Changing a minibinder against a DUF892 family protein

The target was a DUF892 family protein from Alphaproteobacteria, possibly a single domain of it.

Target sequence: MTDNIQEFATKARHTPTNKKLSDSQSDESRSLTEIMHRGIRKNGKFREKLTDYSHAFARGEKFDAMKAEMIIRDQFKEHYGETMNQMRLGLKERQENLPETAQKDAFEYARMIEPLIRDGDTMPFYRAYDYVGGALAEKLNITETGAKELMTMAYREIEGRELYDFGKALEKKFIVPEREAEQQAREVKREQTQSLKRT

Starting minibinder: MSKIDKLLDEFDEYLDDVFDVLMNGDLDKDELNEMKKELEKGYDKMEDIFENAKNMTKKEERRLYDLINKAYKIIDEFEKKISQ

Backbone model:
């Protein structure tokens, strides 16, 4: 079965059809292509969203869903140099074949969360986690979800505690008191303003 | 019958056979994962053909599009069974 499919794919050559698009259609498909790319980089999944966006694009432009999907696929391949499915497979392969240094990298990146909460502009854990996870995903060229999972596992193994619990403790130590001080300052200012109005 | 029509017939028959085994078979998780893996290889090749094949008729393109969607739905059913 798969050998026959492989032989056909090798012999069948398809030049992507250049489709005439209005400026509006071109802008829409490019925007959808960028959204698809972000989704693939985030979690390596594209098919459900591609179907949903193709139907929405088709309705807005009054052509069939298959044509809409082909337009988005062509734009994606042209812009990123590979198909959505090729990008998905590449991310999967890299994530399944991480270098032996990946755990050390993931732990070092997980440790970067503390200064972002402690020394940052009151950055809560979820933002620090997303920020650092994105940076690790870029370094290892894997999905953001995969990078976050790797950080969590590396931290648990090396520190013997959950990264989430550590992050929430940092919030309680550094962010909650700052918010309480700001609320108190706003209340004092409001009371001062009310006093001036009475006079 | 064109060479691509024969290939699509073979893939469609394969999908029907795989779906029947999924619904009527008593497969363990290892067997489910192995069948899903082989189905994904077929799906990936159909995706490649859809992206790169030239000189397909509009009817052949529509048929391939439908088979890609059918394959994805069957893959989704495998994932649901594996996740139980």
């Amino acid at each position: 079965m798969t050998d026959n499919i492989q032989e056909f794919a090798t012999k069948a050559r398809h030049t992507p059809t250049n489709k005439k698009l209005s400026d509006s259609q071109s802008d829409e498909s490019r925007s959808l292509t960028e959204i698809m790319h972000r989704g693939i980089r985030k979690n390596g999944k594209f098919r459900e969203k591609l179907t949903d966006y193709s139907h929405a694009f088709a309705r807005g432009e009054k052509f069939d869903a298959m044509k809409a999907e082909m337009i988005i696929r062509d734009q994606f391949k042209e812009h990123y140099g590979e198909t959505m499915n090729q990008m998905r497979l590449g991310l999967k392969e890299r994530q399944e074949n991480l270098p032996e240094t990946a755990q050390k990298d993931a732990f070092e990146y997980a440790r970067m969360i503390e200064p972002l909460i402690r020394d940052g502009d009151t950055m809560p854990f979820y933002r620090a986690y997303d920020y650092v996870g994105g940076a690790l995903a870029e370094k290892l060229n894997i999905t953001e979800t995969g990078a976050k999972e790797l950080m969590t596992m590396a931290y648990r193994e090396i520190e013997g505690r959950e990264l989430y619990d550590f992050g929430k403790a940092l919030e309680k130590k550094f962010i909650v008191p700052e918010r309480e001080a700001e609320q108190q300052a706003r209340e004092v200012k409001r009371e001062q303003t009310q006093s001036l109005k009475r006079t | 019958m064109s060479k691509i029509d024969k290939l699509l017939d073979e893939f469609d028959e394969y999908l029907d056979d795989v779906f029947d085994v999924l619904m009527n078979g008593d497969l363990d998780k290892d067997e489910l994962n192995e069948m899903k893996k082989e189905l994904e290889k077929g799906y990936d090749k159909m995706e490649d053909i859809f992206e790169n094949a030239k000189n397909m008729t509009k009817k052949e393109e529509r048929r391939l599009y439908d088979l890609i969607n059918k394959a994805y739905k069957i893959i989704d059913e495998f994932e649901k069974k594996i996740s139980q």

All structures and changes in binding described here were computational predictions, not measurements.

Design 1 was E51D+A53H+E61L. In the starting binder, E51 formed a salt bridge with target R73 and touched target T83, but lay near the like charge of target D74. A53 and E61 hardly reached the target. Computed binding went up, and this design became the parent. The shorter D51 kept the salt bridge, hydrogen-bonded to T83 and no longer crowded D74. H53 lay against target M70 and hydrogen-bonded to D74, while L61 met target M66. Each new side chain plausibly suited its surroundings, but their contributions could not be separated.

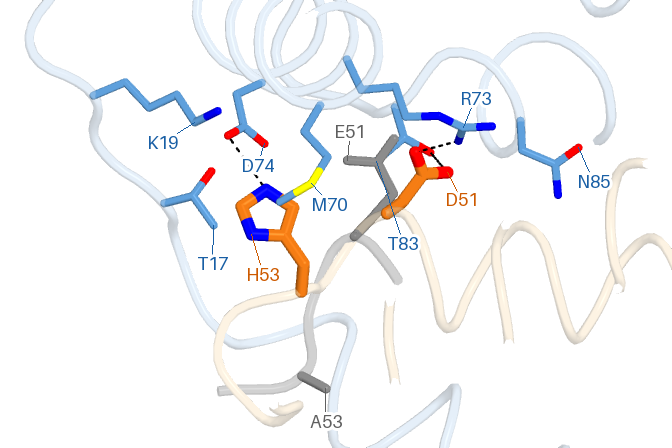
E51D and A53H near target M70, R73, D74 and T83, with old side chains in gray, new ones in orange and target residues in blue. These views use one predicted model apiece and draw its polar contacts as dashes; the text follows the consensus of the predictions, so the two can differ.

Design 2 was D44W+I49Q+Y72N. In the parent, D44 paired with target R88 and touched target L89, I49 rested on target F8 and A9, and Y72 leaned on target R47. The result was a predicted loss. The binder moved, W44 lay against target F46, N85 and R88, and N72 still reached R47, but Q49 found no lasting partner. Giving up both a salt bridge and a hydrophobic contact probably outweighed what the tryptophan added.

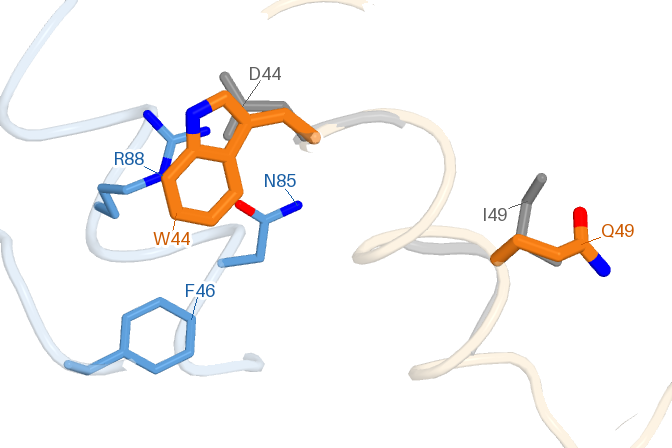
D44W and I49Q with target F46, N85 and R88, the parent superimposed on the new placement.

Design 3, I4M+Y72D, replaced an isoleucine touching target F8 and the tyrosine beside target R47. The pair was predicted to be neutral. M4 lost hold of F8, while D72 stayed against R47 without forming a salt bridge, and binder Y43 also met that arginine. Neither original side chain seemed essential.

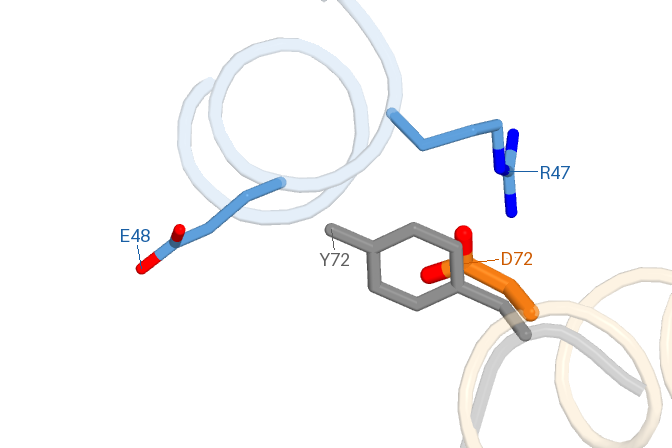
Y72D beside target R47 and E48.

Design 4 was E47Y+K58R+L61A. Binder E47 had formed a salt bridge with target R73 and touched target N85. L61 had rested on target M66, which K58 only grazed. Computed binding went down sharply. No reliable arrangement of the complex emerged, so the new contacts could not be read. Losing the acid beside R73 was a plausible cause, though the other changes could have contributed.

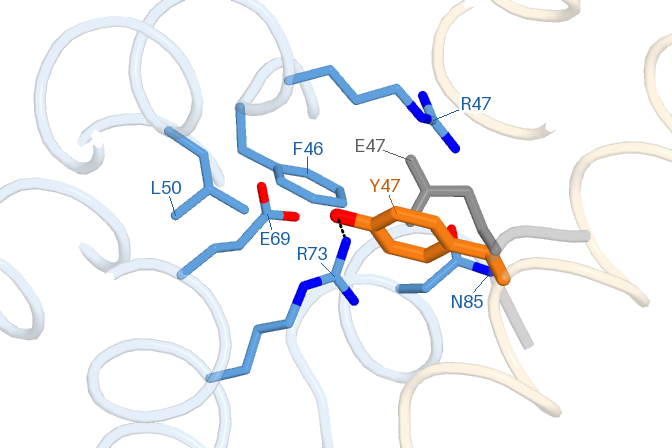
E47Y among target F46, R47, E69, R73 and N85.

Design 5, I49R+M56K, changed two binder residues that touched target F8, with I49 also reaching target A9. It was expected to be a much weaker binder, and its placement was uncertain. Two positive side chains were probably a poor match for this nonpolar patch.

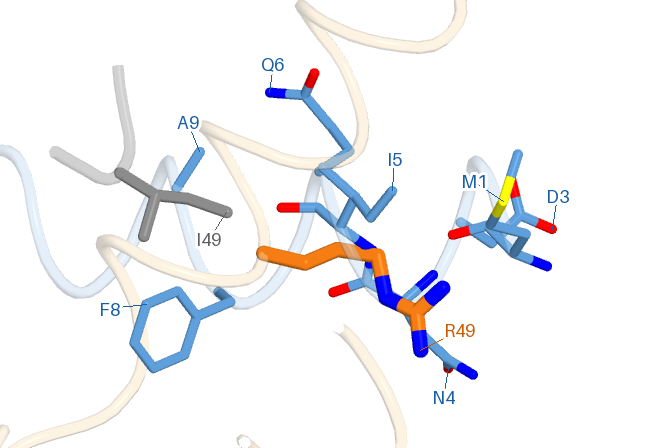
I49R near target I5, F8 and A9, the variant overlaid on the parent's placement.

Design 6, E47K+L61M, altered the binder's partners for target R73 and M66. The predicted loss was large, with no dependable model of the interface. Leucine to methionine is a mild substitution, so suspicion fell on the charge reversal, which would put a lysine beside the target's arginines.

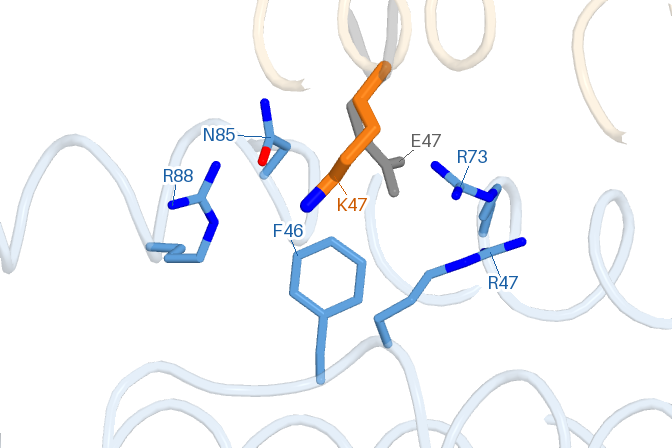
E47K near target R47, R73 and R88, the variant overlaid on the parent's placement.

Design 7 was F50K+N52E. Binder F50 had lain against target M70 and R73, whereas N52 only brushed the target stretch from A12 to T15. The changes were predicted to be severely deleterious, and the binder could not be placed with confidence. An aromatic ring can cover a methionine and the flat face of an arginine. Lysine would probably do this poorly while bringing a like charge toward R73.

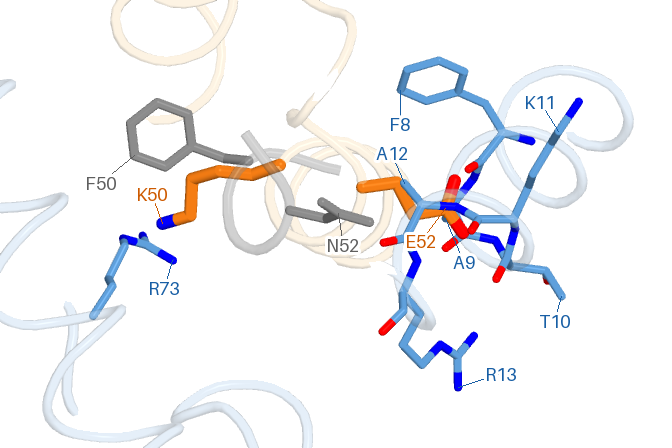
F50K and N52E near target F8, A12, R13 and R73, the variant overlaid on the parent's placement.

Design 8, E47P+H53Y, replaced the glutamate paired with target R73 and the histidine that met target M70 and D74. Computed binding fell steeply, leaving no trustworthy complex. Proline removes the charge and tends to break a helix, here the binder's second. Tyrosine, lysine and proline at binder position 47 had now all accompanied large predicted losses, which suggested a need for the acid, although none was tried alone.

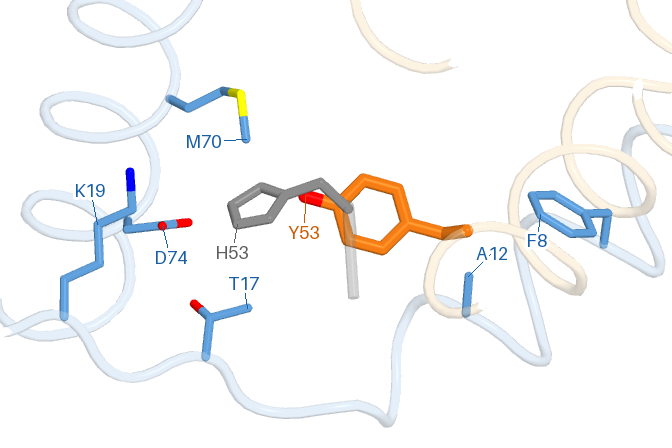
H53Y near target K19, M70 and D74, the variant overlaid on the parent's placement.

Design 9 was D44F+R62L. Binder D44 had a salt bridge to target R88, and R62 had one to target D64 while also touching target M66. This design was expected to be a weaker binder. F44 spread over target R88, L89 and K92, and L62 kept the M66 contact, but both salt bridges were gone. As in design 2, nonpolar bulk apparently did not make up for lost charge pairing.

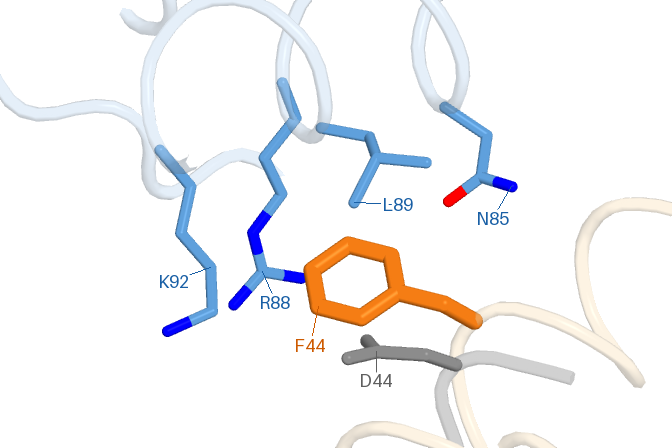
D44F with target N85, R88, L89 and K92.

Design 10, Y65M+N69D, changed the binder's third helix, where Y65 lay across target M66 and E69 and N69 hydrogen-bonded to target R47. The pair was predicted to be damaging. Binder D69 gained a salt bridge with R47, but M65 touched only M66, and contacts with target I5, F8 and T15 disappeared elsewhere. The tyrosine's broad surface may have been missed, or the new acid may have sat too near target E69. An added salt bridge did not guarantee a predicted gain.

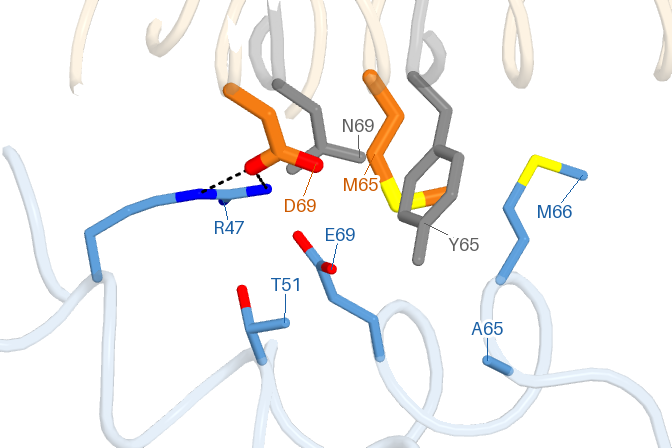
Y65M and N69D with target R47, T51, M66 and E69.

Design 11 was D51E+N55G+L61Q. In the parent, D51 engaged target R73 and T83, N55 had no consistent partner, and L61 touched target M66. Computed binding stayed about level. E51 kept the salt bridge but again approached target D74, and Q61 still met M66. Either acid therefore seemed acceptable at binder position 51, and leucine seemed unnecessary at 61. This pointed indirectly to H53 as a source of the predicted gain in design 1.

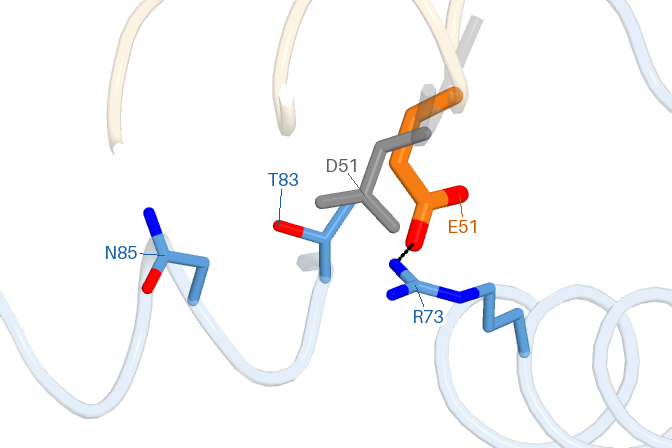
D51E with target R73, T83 and N85.

Design 12, M46Y+N52S, replaced a methionine resting on target I5 and the asparagine skimming target A12 to T15. Both together were predicted to be tolerated. Neither new side chain held a contact, while binder Y43 gained a hydrogen bond to target R47. The original contacts probably mattered little, or their loss was offset.

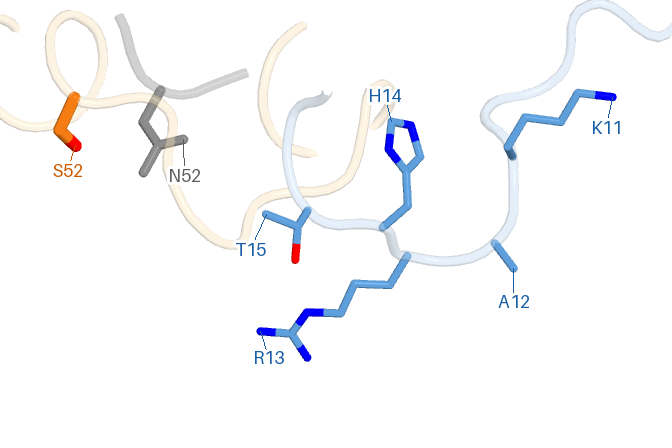
N52S beside the target stretch from K11 to T15.

Design 13 was F50K+M56L. Binder F50 had covered target M70 and R73, and M56 had touched target F8. A large predicted loss followed, again without a credible placement. F50K had now fared this way with two different companions, and M56L preserved nonpolar character, so replacing the ring with lysine was the likelier cause.

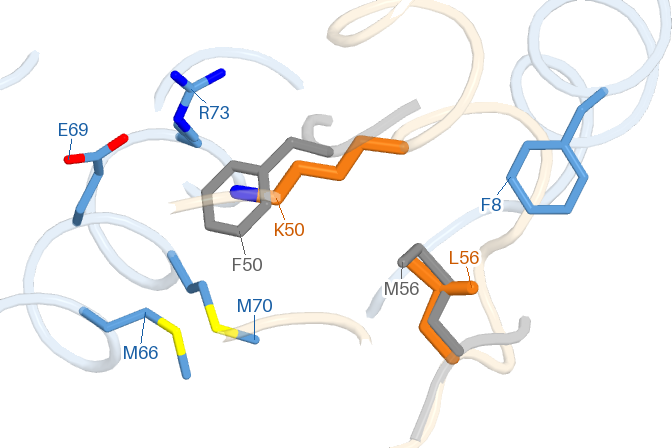
F50K and M56L with target F8, M66, M70 and R73, the variant overlaid on the parent's placement.

Design 14, N52M+Y72T, changed the residue loosely facing target A12 to T15 and the one against target R47. The effect was predicted to be neutral. M52 settled onto target A12, R13 and H14, and T72 still touched R47. The added contact brought no net predicted gain, and binder position 72 again accepted a smaller side chain.

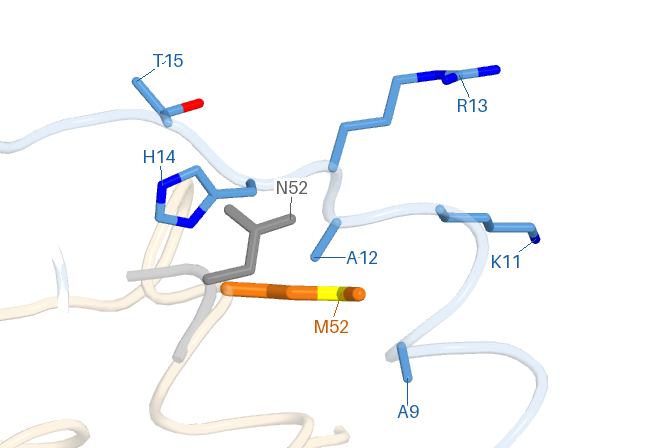
N52M with target A12, R13, H14 and T15.

Design 15 was E13K+N69H. Binder E13 had no regular contact with the target, and N69 hydrogen-bonded to target R47. The changes were predicted to be beneficial, and this design became the parent, keeping the changes from design 1. H69 hydrogen-bonded to both R47 and target T51, while K13 remained unengaged. The histidine's longer reach was the more visible explanation, though an effect of K13 on overall charge could not be excluded.

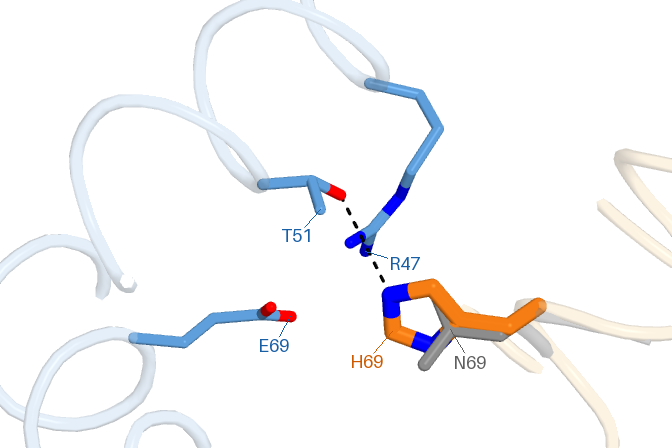
N69H with target R47, T51 and E69.

Design 16, K45Q+L61T, replaced a lysine with no stable partner in the new parent and the leucine on target M66. Computed binding was essentially unchanged. Q45 stayed free and T61 still touched M66, so binder position 61 again looked permissive. Binder H69 now touched target T51 without hydrogen-bonding to it, which hinted that this bond was not crucial.

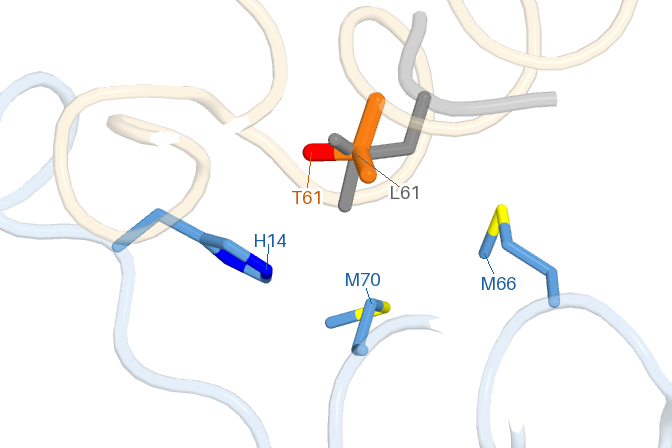
L61T with target H14, M66 and M70.

Design 17 was N55T+D76K, at two binder positions that had made no sustained contact with the target. It was expected to be a stronger binder and became the parent. The binder repositioned, and K76 formed a salt bridge with target E48, while T55 still had no partner. Exchanging an acid for a base within reach of E48 was the likely reason, although T55 and the movement could also have contributed.

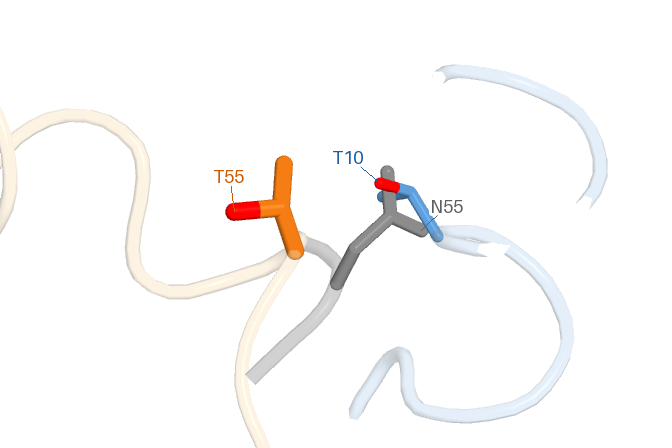
N55T near target T10, the parent superimposed on the new placement.

Design 18, D28S+K45Q+E77A, changed three binder residues that lacked persistent target contacts. The set was predicted to be tolerated, with no clear gain, and was not carried forward. The binder's position changed and Q45 touched target T2 and I5, while S28 and A77 stayed free. As in design 14, extra contact near the target's N-terminus seemed to add little.

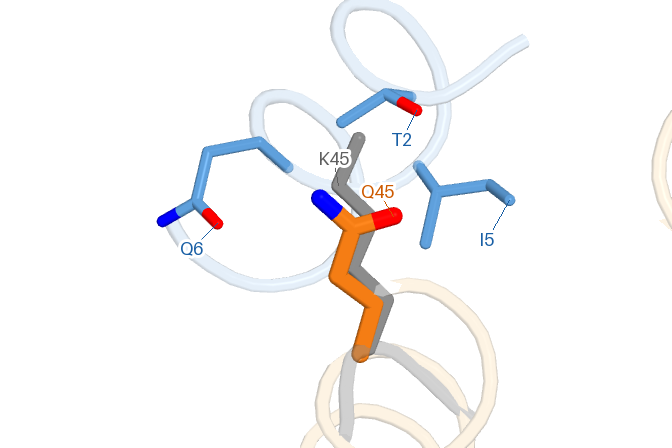
K45Q with target T2, I5 and Q6, the parent superimposed on the new placement.

The best overall was design 17, which carried E13K+E51D+A53H+N55T+E61L+N69H+D76K. It was expected to be a much stronger binder than the start, and its interface was modelled with confidence.

Final minibinder: MSKIDKLLDEFDKYLDDVFDVLMNGDLDKDELNEMKKELEKGYDKMEDIFDNHKTMTKKELRRLYDLIHKAYKIIKEFEKKISQ

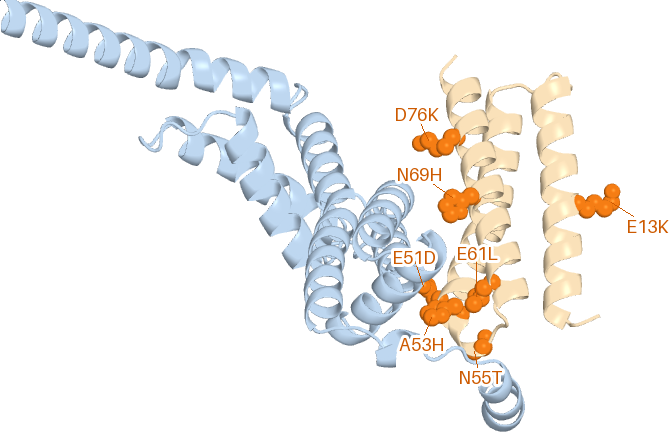
The whole final complex, with the target in pale blue, the binder in pale orange and side chains that differ from the start as orange spheres.

The predictions favored an interface carried by the binder's second and third helices, with charges matched to the target. Binder E47 paired with target R47 and R73, an acid at binder position 51 with R73, and binder D44 with target R88. In the opposite sense, binder R62 and K76 paired with target D64 and E48. Alongside these pairs, the aromatic binder residues F50 and Y65 covered the target surface around M66, E69 and M70. Histidines also appeared favorable, with binder H53 against target M70 and D74, and binder H69 against target R47, though without its earlier hydrogen bonds in the final model.

Binder positions 45, 52, 61 and 72 accepted varied side chains, and added contact with the target's N-terminal stretch brought no clear predicted gain. The predictions argued most strongly against removing the acid at binder position 47, putting lysine at 50, or placing positive charges at 49 and 56 together, even though those last two made no steady contact in the final model. They also disfavored trading the salt bridges at binder positions 44 and 62 for hydrophobic bulk, and combining Y65M with N69D. Because every design combined changes, these preferences remained inferences, best supported where different combinations agreed.